What should a binder notice first on this surface? A tyrosine. It sits on a strand of a PqqD family protein from an Acidobacteriota bacterium, and both chains of the starting antibody reach it. The structures here are modelled, and every statement about binding is a prediction drawn from those models, not a measurement.

Which molecules are involved? The target comes first, then the starting antibody, given as its heavy and light variable domains.

Target: MMNVLPPDVRVSPDVVFRDLEGEAVILDLASGTYFGLNAVATRVWRLLDEGRSFAFIVDAVTEEFDGVRADVERDVAALLGDLQARRLIVPAAGDASPAR

Starting design: VH: EVKLEESGGGLVQPGGSLKLSCAASGFTFGIPLVSWVRQTPDKRLELVAATILVVDKAYYPDSVKGRFTISRDRAKNTLYLQMSSLKSEDTAMYYCTREKFGLYKYSYYWGQGTLVTVSA VL: DIVMTQSQKFMSTSVGDRVTVTCKASQNIYYFVAWYQQKPGQSPKGLIYSASTRFSGVPDRFIGSGSGTDFTLTISNVQSGDLAEYFCQQTLNVLHTFGAGTKLELK

In silico complex, binder last:
Amino acid sequence: MMNVLPPDVRVSPDVVFRDLEGEAVILDLASGTYFGLNAVATRVWRLLDEGRSFAFIVDAVTEEFDGVRADVERDVAALLGDLQARRLIVPAAGDASPAR
Amino acid sequence: EVKLEESGGGLVQPGGSLKLSCAASGFTFGIPLVSWVRQTPDKRLELVAATILVVDKAYYPDSVKGRFTISRDRAKNTLYLQMSSLKSEDTAMYYCTREKFGLYKYSYYWGQGTLVTVSA
Amino acid sequence: DIVMTQSQKFMSTSVGDRVTVTCKASQNIYYFVAWYQQKPGQSPKGLIYSASTRFSGVPDRFIGSGSGTDFTLTISNVQSGDLAEYFCQQTLNVLHTFGAGTKLELK
């Protein structure tokens, strides 16, 4: 089952990221909107912050965590959907988002 | 396993102060949201303080802002709620709660509660 | 300040029935809703998170649904152990807010 995502997303400039021992949180300090990340999700966030494409992220996570690609794809899409619903990632400005 | 045990409740007069403690054990490494949630005699639930430990940022609803302060002693693994300028409306069972979110599993824990009674 | 409204404070039912508890948010909260069960003398217990996902160990007869502002908890085949108070909670931001609760009682 796959979530629908915008083609171009980026990390919101208004959030803070903190990690501790393989887990992380993303928090909008003003509104308190937040999302907790385990080790896998933290890796996804870092790749997203580097501007990597959805396909690149799925391939990297699948390899690094010895996953099943179809399961990883579904879980990453769901994670990105959750982050976007909380406005922790946002659509890009429409002309500069890399597709890697 | 996360275990949460609240203490420090009791009877206090209006205008008084009280400090609640929440002893935590079984904390896993990560980024939990921890909070204090109270349940008033009419059974309504209200979060009165929350913090995300690694960000060291506390949030309070308007009903208690300026009167309540959440804090933590890392060495004792204990969460606190300092309450001041107490009002009869603050009478409630106070629960310590912990949220842990992961990609595949979500957990939300409640302690047993500690009763605070504010009356003349 | 997201207000969560449970319009029914009490609901009467019989064992074996299907009941639906409703919860309305004052603004779009997408699917960031949890449901809790509280029995007399106990702390609340998680039933549903993310609008429709059951916590571990929660029976299949507890069904969460909805998105946006309108959410429901449906209990199919009500058991006597389901007689409790039910609360919805928004989890969009750190200042979680709760509905006032709906108490399920036997007829």

How are residues named? H: and L: mark the binder's heavy and light chains, and residues without a prefix belong to the target. Numbering simply runs along each chain as shown, not by an antibody scheme.

What does the starting interface look like? The tyrosine is Tyr34. H:Leu33 and H:Ile52 pack against it, and H:Glu99 and L:His96 hydrogen-bond to it. Around it, heavy-chain residues cover a greasy strand surface that includes Val25 and Leu27, while the first light-chain loop lies near a helix carrying Asp82, Ala85 and Arg86.

## Step 1: H:I52P / L:Y30F

Good or bad for binding: H:I52P / L:Y30F? Bad, by prediction, and the starting design remains the running best. H:Ile52, in the second heavy-chain loop, packs on Val25, Leu27 and Tyr34; L:Tyr30, in the first light-chain loop, packs on Ala85. The model finds no placement of the variant it can trust, so new contacts can't be read. Proline offers less greasy surface than isoleucine, which may cost packing on the strands, but the two mutations are not separated here.

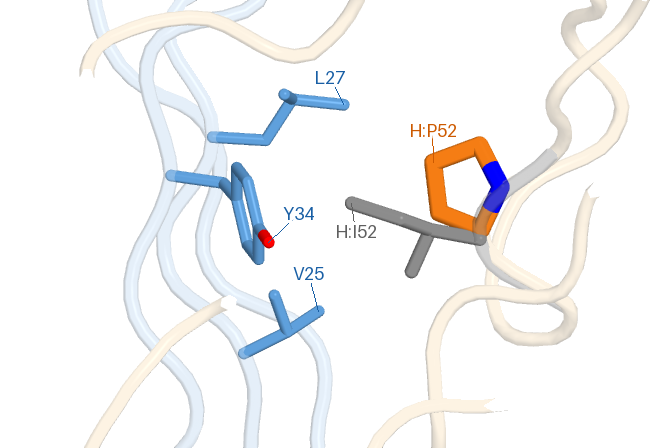
H:I52P laid onto the earlier design's pose, with the old side chain gray, the new one orange and target residues Val25, Leu27 and Tyr34 blue. Here and below, any dashes link polar atoms that lie close in one sampled model; the text counts only contacts that most of the models share.

## Step 2: H:V54R

Does the H:V54R variant hold on to the target more tightly? Seemingly not; its predicted grip loosens, and the running best stays as it is. H:Val54 is in the second heavy-chain loop, packed on Arg18 and Leu20. No reliable pose emerges for the arginine. A likely reason is charge: the mutation brings a second positive group towards Arg18, where a small neutral side chain sat before.

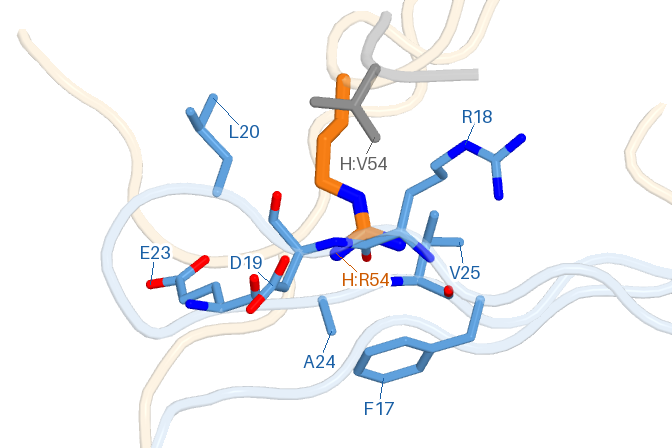
H:V54R laid onto the earlier design's pose, near target residues Arg18, Leu20 and Glu23.

## Step 3: L:N93R

Does L:N93R render the binder less effective at binding the target? Yes, less effective, according to the prediction, so the mutation is not carried forward. L:Asn93 belongs to the third light-chain loop and packs on Gly32. The modelled position of the arginine is too uncertain to show what it would touch. Arginine is much larger than asparagine, and in this background the extra bulk may be hard to seat.

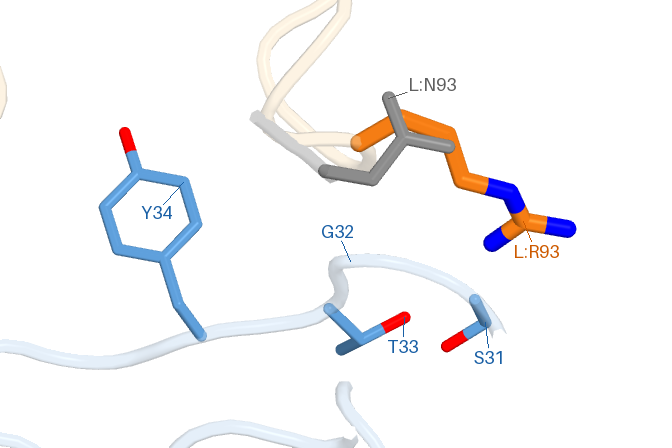
L:N93R laid onto the earlier design's pose, near target residues Ser31, Gly32, Thr33 and Tyr34.

## Step 4: H:L33K / L:Y30L

What does H:L33K / L:Y30L do to affinity for the target? It lowers it, the prediction says, and the running best is unchanged. H:Leu33, in the first heavy-chain loop, packs on Tyr34, and L:Tyr30 packs on Ala85. Neither replacement can be placed with confidence. Lysine puts a charge where a greasy side chain met the tyrosine, which plausibly hurts, though the share owed to L:Y30L is unknown.

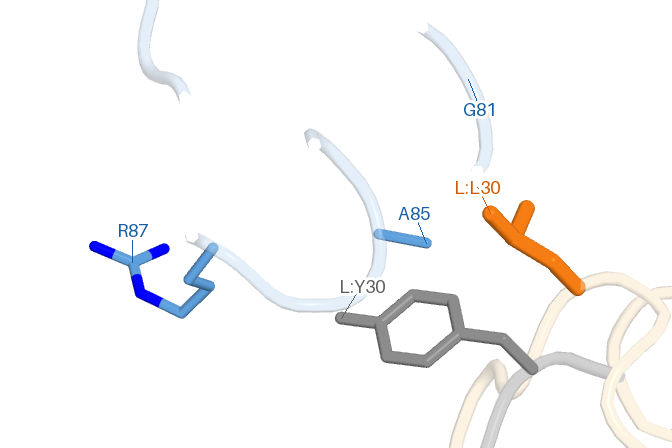
L:Y30L, with target residues Gly81, Ala85 and Arg87.

## Step 5: H:V55T / H:G102A

Any binding penalty from H:V55T / H:G102A? Yes, a large one is predicted, and neither mutation is kept. H:Val55 packs on Arg18 and Leu27 from the second heavy-chain loop; H:Gly102, in the third, only brushes Asn38. The variant's pose is unsettled. Threonine is close to valine in size but more polar, so it may suit Leu27 less well. That alone does not explain so large a drop, and the pair leaves the blame undivided.

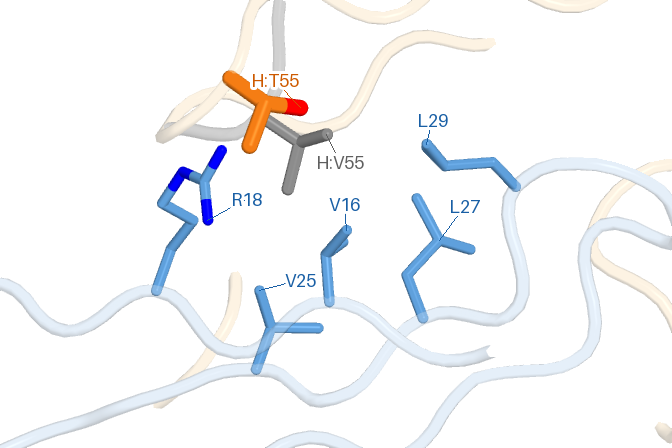
H:V55T laid onto the earlier design's pose, near target residues Val16, Arg18, Val25, Leu27 and Leu29.

## Step 6: H:Y59V

Would H:Y59V likely compromise the hold of the binder on the target? Yes, it is predicted to compromise it, so the tyrosine stays. H:Tyr59, at the end of the second heavy-chain loop, does two jobs: its ring packs on Leu27 and Gly32, and its side chain hydrogen-bonds to the backbone of Leu29. The model gives valine no dependable position. Even so, valine has neither a ring nor a hydroxyl, so it probably cannot do both jobs.

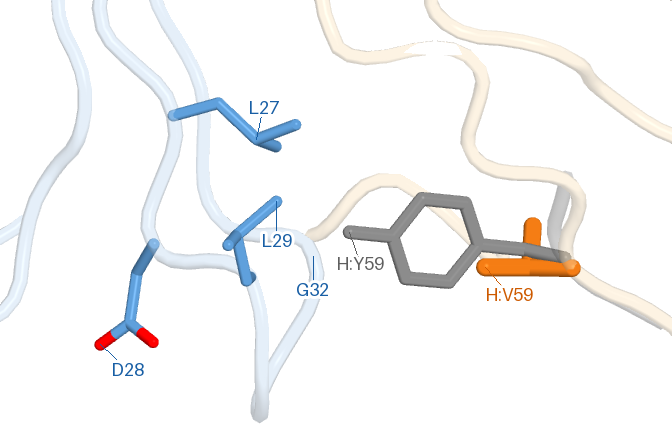
H:Y59V laid onto the earlier design's pose, near target residues Leu27, Asp28, Leu29 and Gly32.

## Step 7: H:Y59T

Good or bad for binding: H:Y59T, which puts a hydroxyl back at the same position? Bad again, by prediction, and the running best keeps H:Tyr59. The contacts at stake are the same: packing on Leu27 and Gly32, and the hydrogen bond to the backbone of Leu29. Threonine's pose is also too uncertain to interpret. Its side chain is far smaller than tyrosine's, so a hydroxyl without the ring is probably not enough.

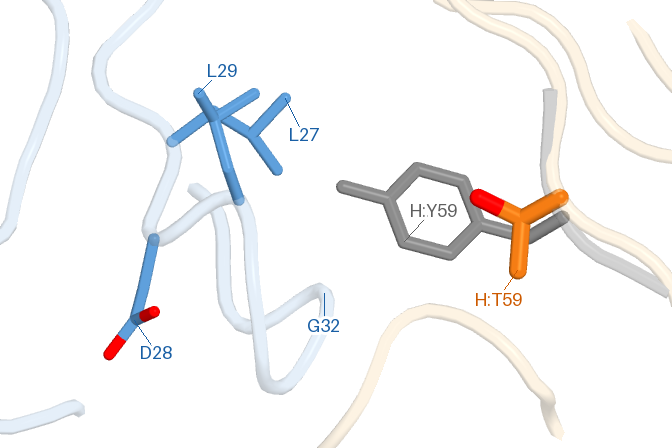
H:Y59T laid onto the earlier design's pose, near target residues Leu27, Asp28, Leu29 and Gly32.

## Step 8: H:F101I / L:Y30F

Does the H:F101I / L:Y30F variant hold on to the target more tightly? Seemingly yes, by prediction, and both mutations enter the running best. In the third heavy-chain loop, H:Phe101 packs on Gly36, whereas H:Ile101 packs on Val25 and Tyr34. In the light chain, L:Phe30 keeps Ala85 and adds Arg86. The backbone of L:Thr91 gains a hydrogen bond to Tyr34, while L:Tyr31 loses its hydrogen bond and packing on Asp82. Isoleucine's greasy side chain suits Val25, which may help, but the pair shares the credit.

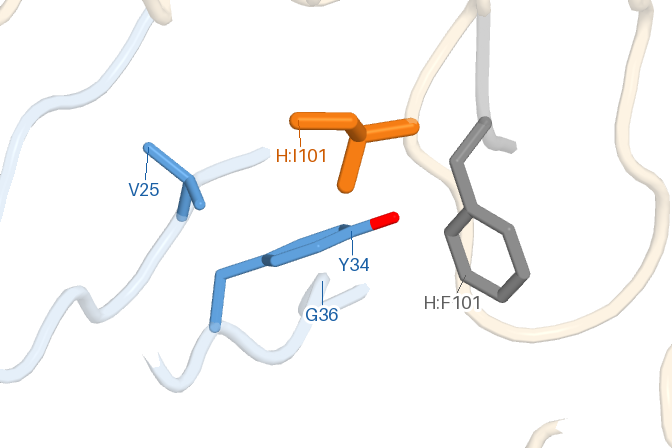
H:F101I, with the old binder laid onto the new pose, near target residues Val25, Tyr34 and Gly36.

## Step 9: H:K57Y / L:N93R

Does H:K57Y / L:N93R render the binder less effective at binding the target? No, more effective, the prediction says, and both mutations are carried forward. H:Lys57, in the second heavy-chain loop, packs on Leu29, and H:Tyr57 does the same. L:Asn93 touches Gly32; L:Arg93 touches Gly32 and Ser31. An aromatic ring may cover leucine better than a charged chain does. L:N93R fared worse alone in the original background, so its value here depends on its partner, on the changed background, or on both.

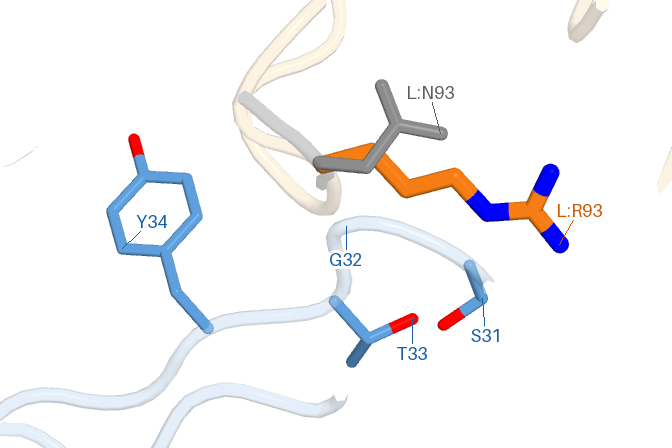
L:N93R, with target residues Ser31, Gly32, Thr33 and Tyr34.

## Step 10: H:F29L / L:Y31I

What does H:F29L / L:Y31I do to affinity for the target? It leaves it about unchanged, as predicted, and the running best stands. H:Phe29 now only grazes Glu21, and L:Tyr31 only grazes Phe35, Asp82 and Arg86. Both replacements lose even those light touches. With so little contact at stake, a flat result is unsurprising.

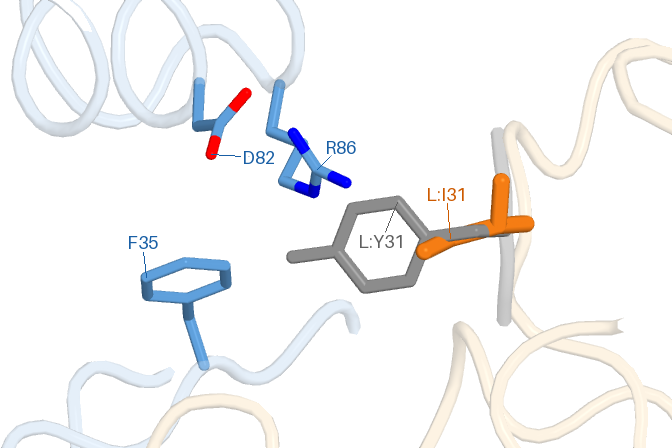
L:Y31I, with target residues Phe35, Asp82 and Arg86.

## Step 11: H:I31N

Any binding penalty from H:I31N? Yes, a penalty is predicted, and the isoleucine stays. H:Ile31, in the first heavy-chain loop, packs on Asp19, Leu20, Ala24 and Val25. H:Asn31 keeps only Val25 from that set and adds a side-chain hydrogen bond to the backbone of Glu23, while H:Val55 picks up Val16. The polar side chain seems to give up more greasy packing than its new hydrogen bond repays.

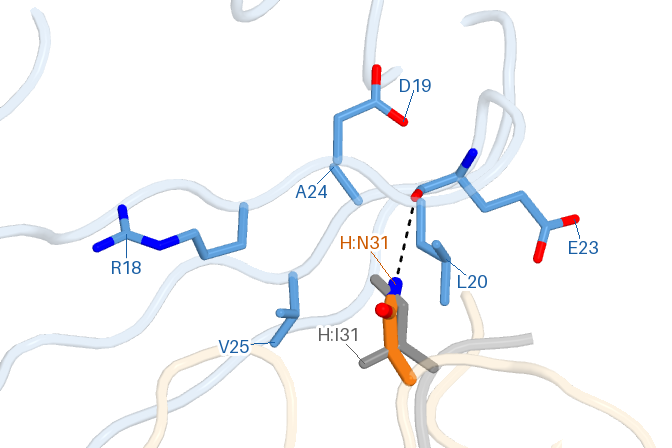
H:I31N, with target residues Arg18, Asp19, Leu20, Glu23, Ala24 and Val25.

## Step 12: H:G102S / L:Y31R

Would H:G102S / L:Y31R likely compromise the hold of the binder on the target? Unlikely; the predicted hold stays about the same, and neither mutation is adopted. Glycine or serine, H:102 merely skims Gly36. L:Tyr31 grazes Phe35, Asp82 and Arg86, and L:Arg31 makes no steady contact. Arginine could attract Asp82 but repel Arg86, and the model shows it settling on neither.

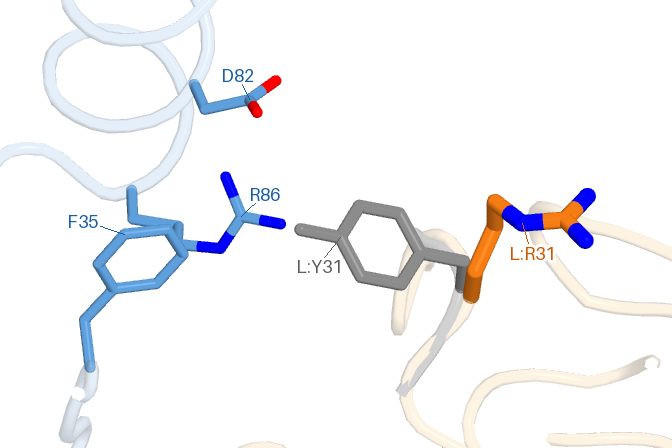
L:Y31R, with target residues Phe35, Asp82 and Arg86.

## Step 13: H:Y57S / L:L92M

Good or bad for binding: H:Y57S / L:L92M? Bad, by prediction, so the running best keeps both original residues. H:Tyr57 packs on Leu29, but H:Ser57 hardly reaches it. L:Leu92, in the third light-chain loop, packs on Thr33 and pairs backbone to backbone with Tyr34; L:Met92 keeps the pairing and loses the packing. Serine's small, polar side chain leaves Leu29 less covered, a plausible cost, though the methionine may contribute too.

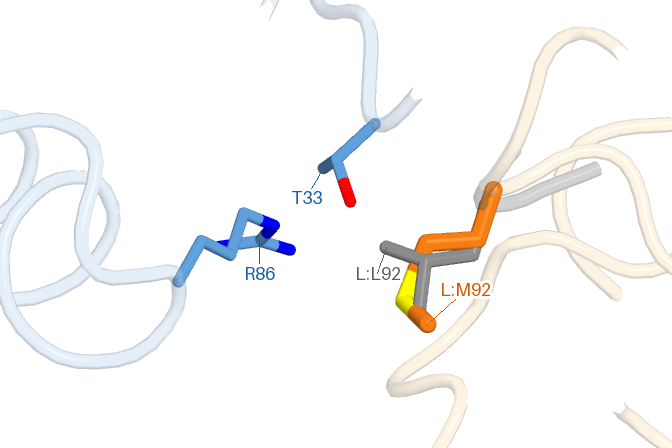
L:L92M, with target residues Thr33 and Arg86.

## Step 14: H:Y57A

Does the H:Y57A variant, which changes that heavy-chain position by itself, hold on to the target more tightly? Seemingly not; its predicted grip loosens, and H:Tyr57 stays. Alanine barely meets Leu29, where the tyrosine packs. Elsewhere H:Lys100 gains a salt bridge with Glu23 and H:Tyr104 packs on Asn38, yet these additions don't rescue the prediction. The likeliest loss is the large aromatic surface over Leu29.

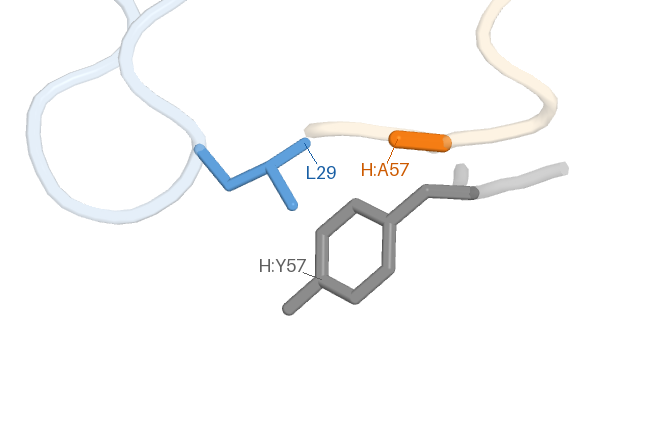
H:Y57A, with target residue Leu29.

## Step 15: H:L103M

Does H:L103M render the binder less effective at binding the target? No; it is predicted to be about equally effective, and the running best keeps leucine. H:Leu103, in the third heavy-chain loop, packs on Phe35 and Asn38, while H:Met103 packs on Leu37 and Asn38. Both side chains are greasy and similar in size, so one neighbor probably makes up for the other.

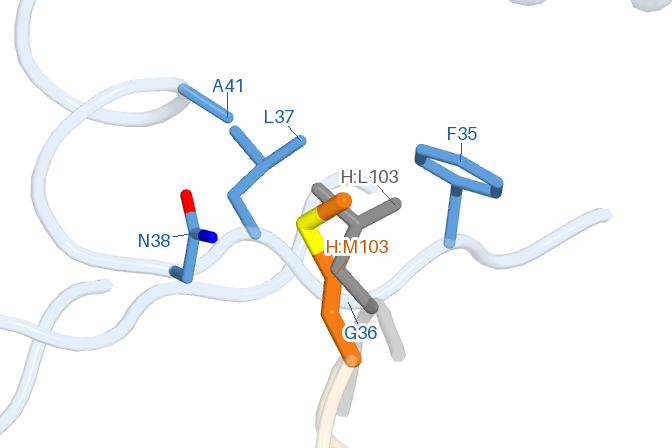
H:L103M, with target residues Phe35, Gly36, Leu37, Asn38 and Ala41.

## Step 16: H:I52V / H:Y104R

What does H:I52V / H:Y104R do to affinity for the target? It lowers it, by prediction, and neither mutation is kept. H:Ile52 packs on Val25, Leu27 and Tyr34; H:Val52 only grazes Val25. H:104 has no steady target contact as tyrosine or as arginine. Valine is slightly smaller than isoleucine, and the missing bulk may be what loses the strand surface, though H:Y104R can't be ruled out as a contributor.

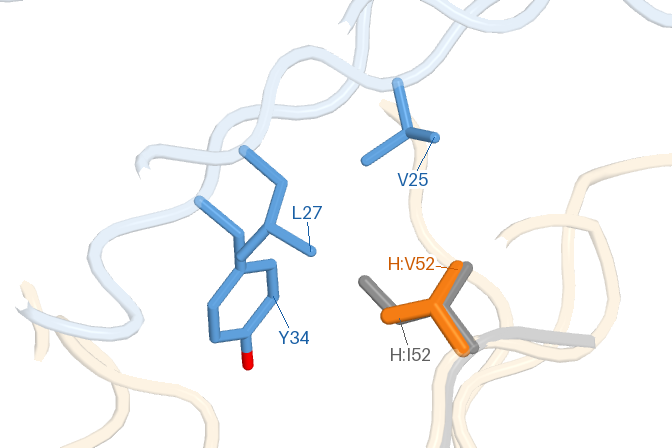
H:I52V, with target residues Val25, Leu27 and Tyr34.

## Step 17: L:F32D

Any binding penalty from L:F32D? None; it's a predicted bonus, and the mutation joins the running best. L:Phe32, in the first light-chain loop, packs on Phe35 and Arg86. L:Asp32 gives up that packing for a salt bridge with Arg86. Its neighbor L:Tyr31 now hydrogen-bonds to Asp82 and packs on Asp82 and Arg86. Opposite charges are the natural explanation: an acid answers the target's arginine better than a neutral ring seems to.

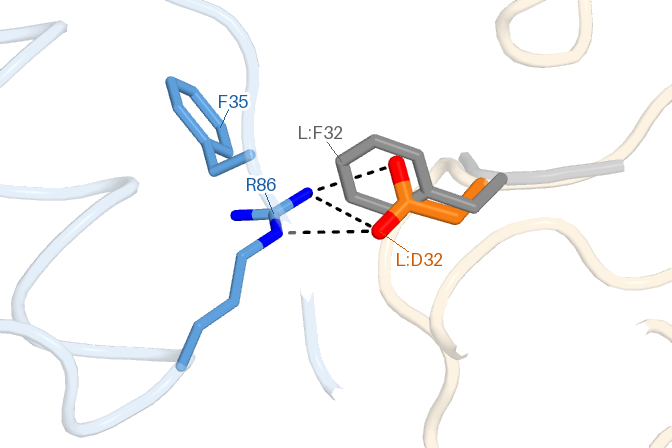
L:F32D, with target residues Phe35 and Arg86.

## Step 18: H:A58T / H:G102P

Would H:A58T / H:G102P likely compromise the hold of the binder on the target? Yes, the prediction has it compromised, and the running best is unchanged. H:58 has no steady contact before or after. H:Gly102 skims Gly36, while H:Pro102 packs on Glu23 and Leu37. H:Tyr57 also reaches Leu27 and L:Arg93 reaches Ser31, while H:Val55 trades Leu27 for Arg18. The contacts mostly grow, so they don't explain the loss, and the pair doesn't show which mutation causes it.

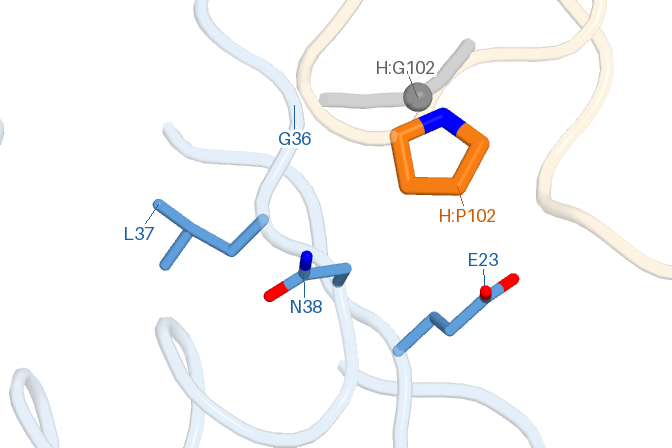
H:G102P, with target residues Glu23, Gly36, Leu37 and Asn38.

## Which design stands at the end?

The overall best is the starting antibody with H:K57Y, H:F101I, L:Y30F, L:F32D and L:N93R. It is predicted to bind far better than the start, with a confidently modelled interface.

Final design: VH: EVKLEESGGGLVQPGGSLKLSCAASGFTFGIPLVSWVRQTPDKRLELVAATILVVDYAYYPDSVKGRFTISRDRAKNTLYLQMSSLKSEDTAMYYCTREKIGLYKYSYYWGQGTLVTVSA VL: DIVMTQSQKFMSTSVGDRVTVTCKASQNIFYDVAWYQQKPGQSPKGLIYSASTRFSGVPDRFIGSGSGTDFTLTISNVQSGDLAEYFCQQTLRVLHTFGAGTKLELK

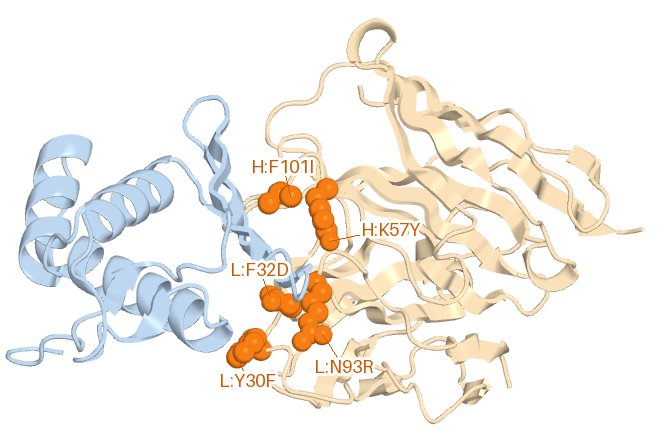
The whole final complex, with the target pale blue, the binder pale orange and the side chains that differ from the start shown as orange spheres.

## What does this target want from a binder?

Which positions carry the greasy center? The predictions favor H:Ile31 and H:Ile52 against the strand surface around Val25, with H:Ile52 also reaching Leu27 and Tyr34. Asparagine at H:31 fares worse on its own; proline and valine at H:52 fare worse in pairs. H:Leu33 and H:Val55 also look best left greasy, though their polar or charged replacements were tried only alongside other mutations. H:Ile101 fits the same pattern, with its credit shared with L:Y30F.

Where do aromatic side chains pay? At H:59 and H:57. H:Tyr59 combines packing with a hydrogen bond to the backbone of Leu29, and neither valine nor threonine replaces it. H:Tyr57 covers Leu29, and cutting it back to alanine costs predicted binding.

Where does charge help or hurt? An acid at L:32 suits Arg86, the clearest single gain. A positive charge at H:54, close to Arg18, is best avoided. L:Arg93 is conditional: unfavorable alone at first, but part of a favorable pair later.

What about Tyr34? In the final model it takes hydrogen bonds from several directions, involving H:Glu99, L:His96 and the backbones of L:Thr91 and L:Leu92. Of these residues only L:Leu92 was varied, and only in a pair, so keeping them is prudent rather than proven.

Where is there freedom? H:103 accepts leucine or methionine. H:29 and L:31 tolerated change while they only grazed the target, but L:Tyr31 makes firmer contacts in the final design, so that freedom may no longer hold. H:Gly102 tolerated serine in one pair, while alanine and proline appeared in pairs that fared worse; caution is sensible there.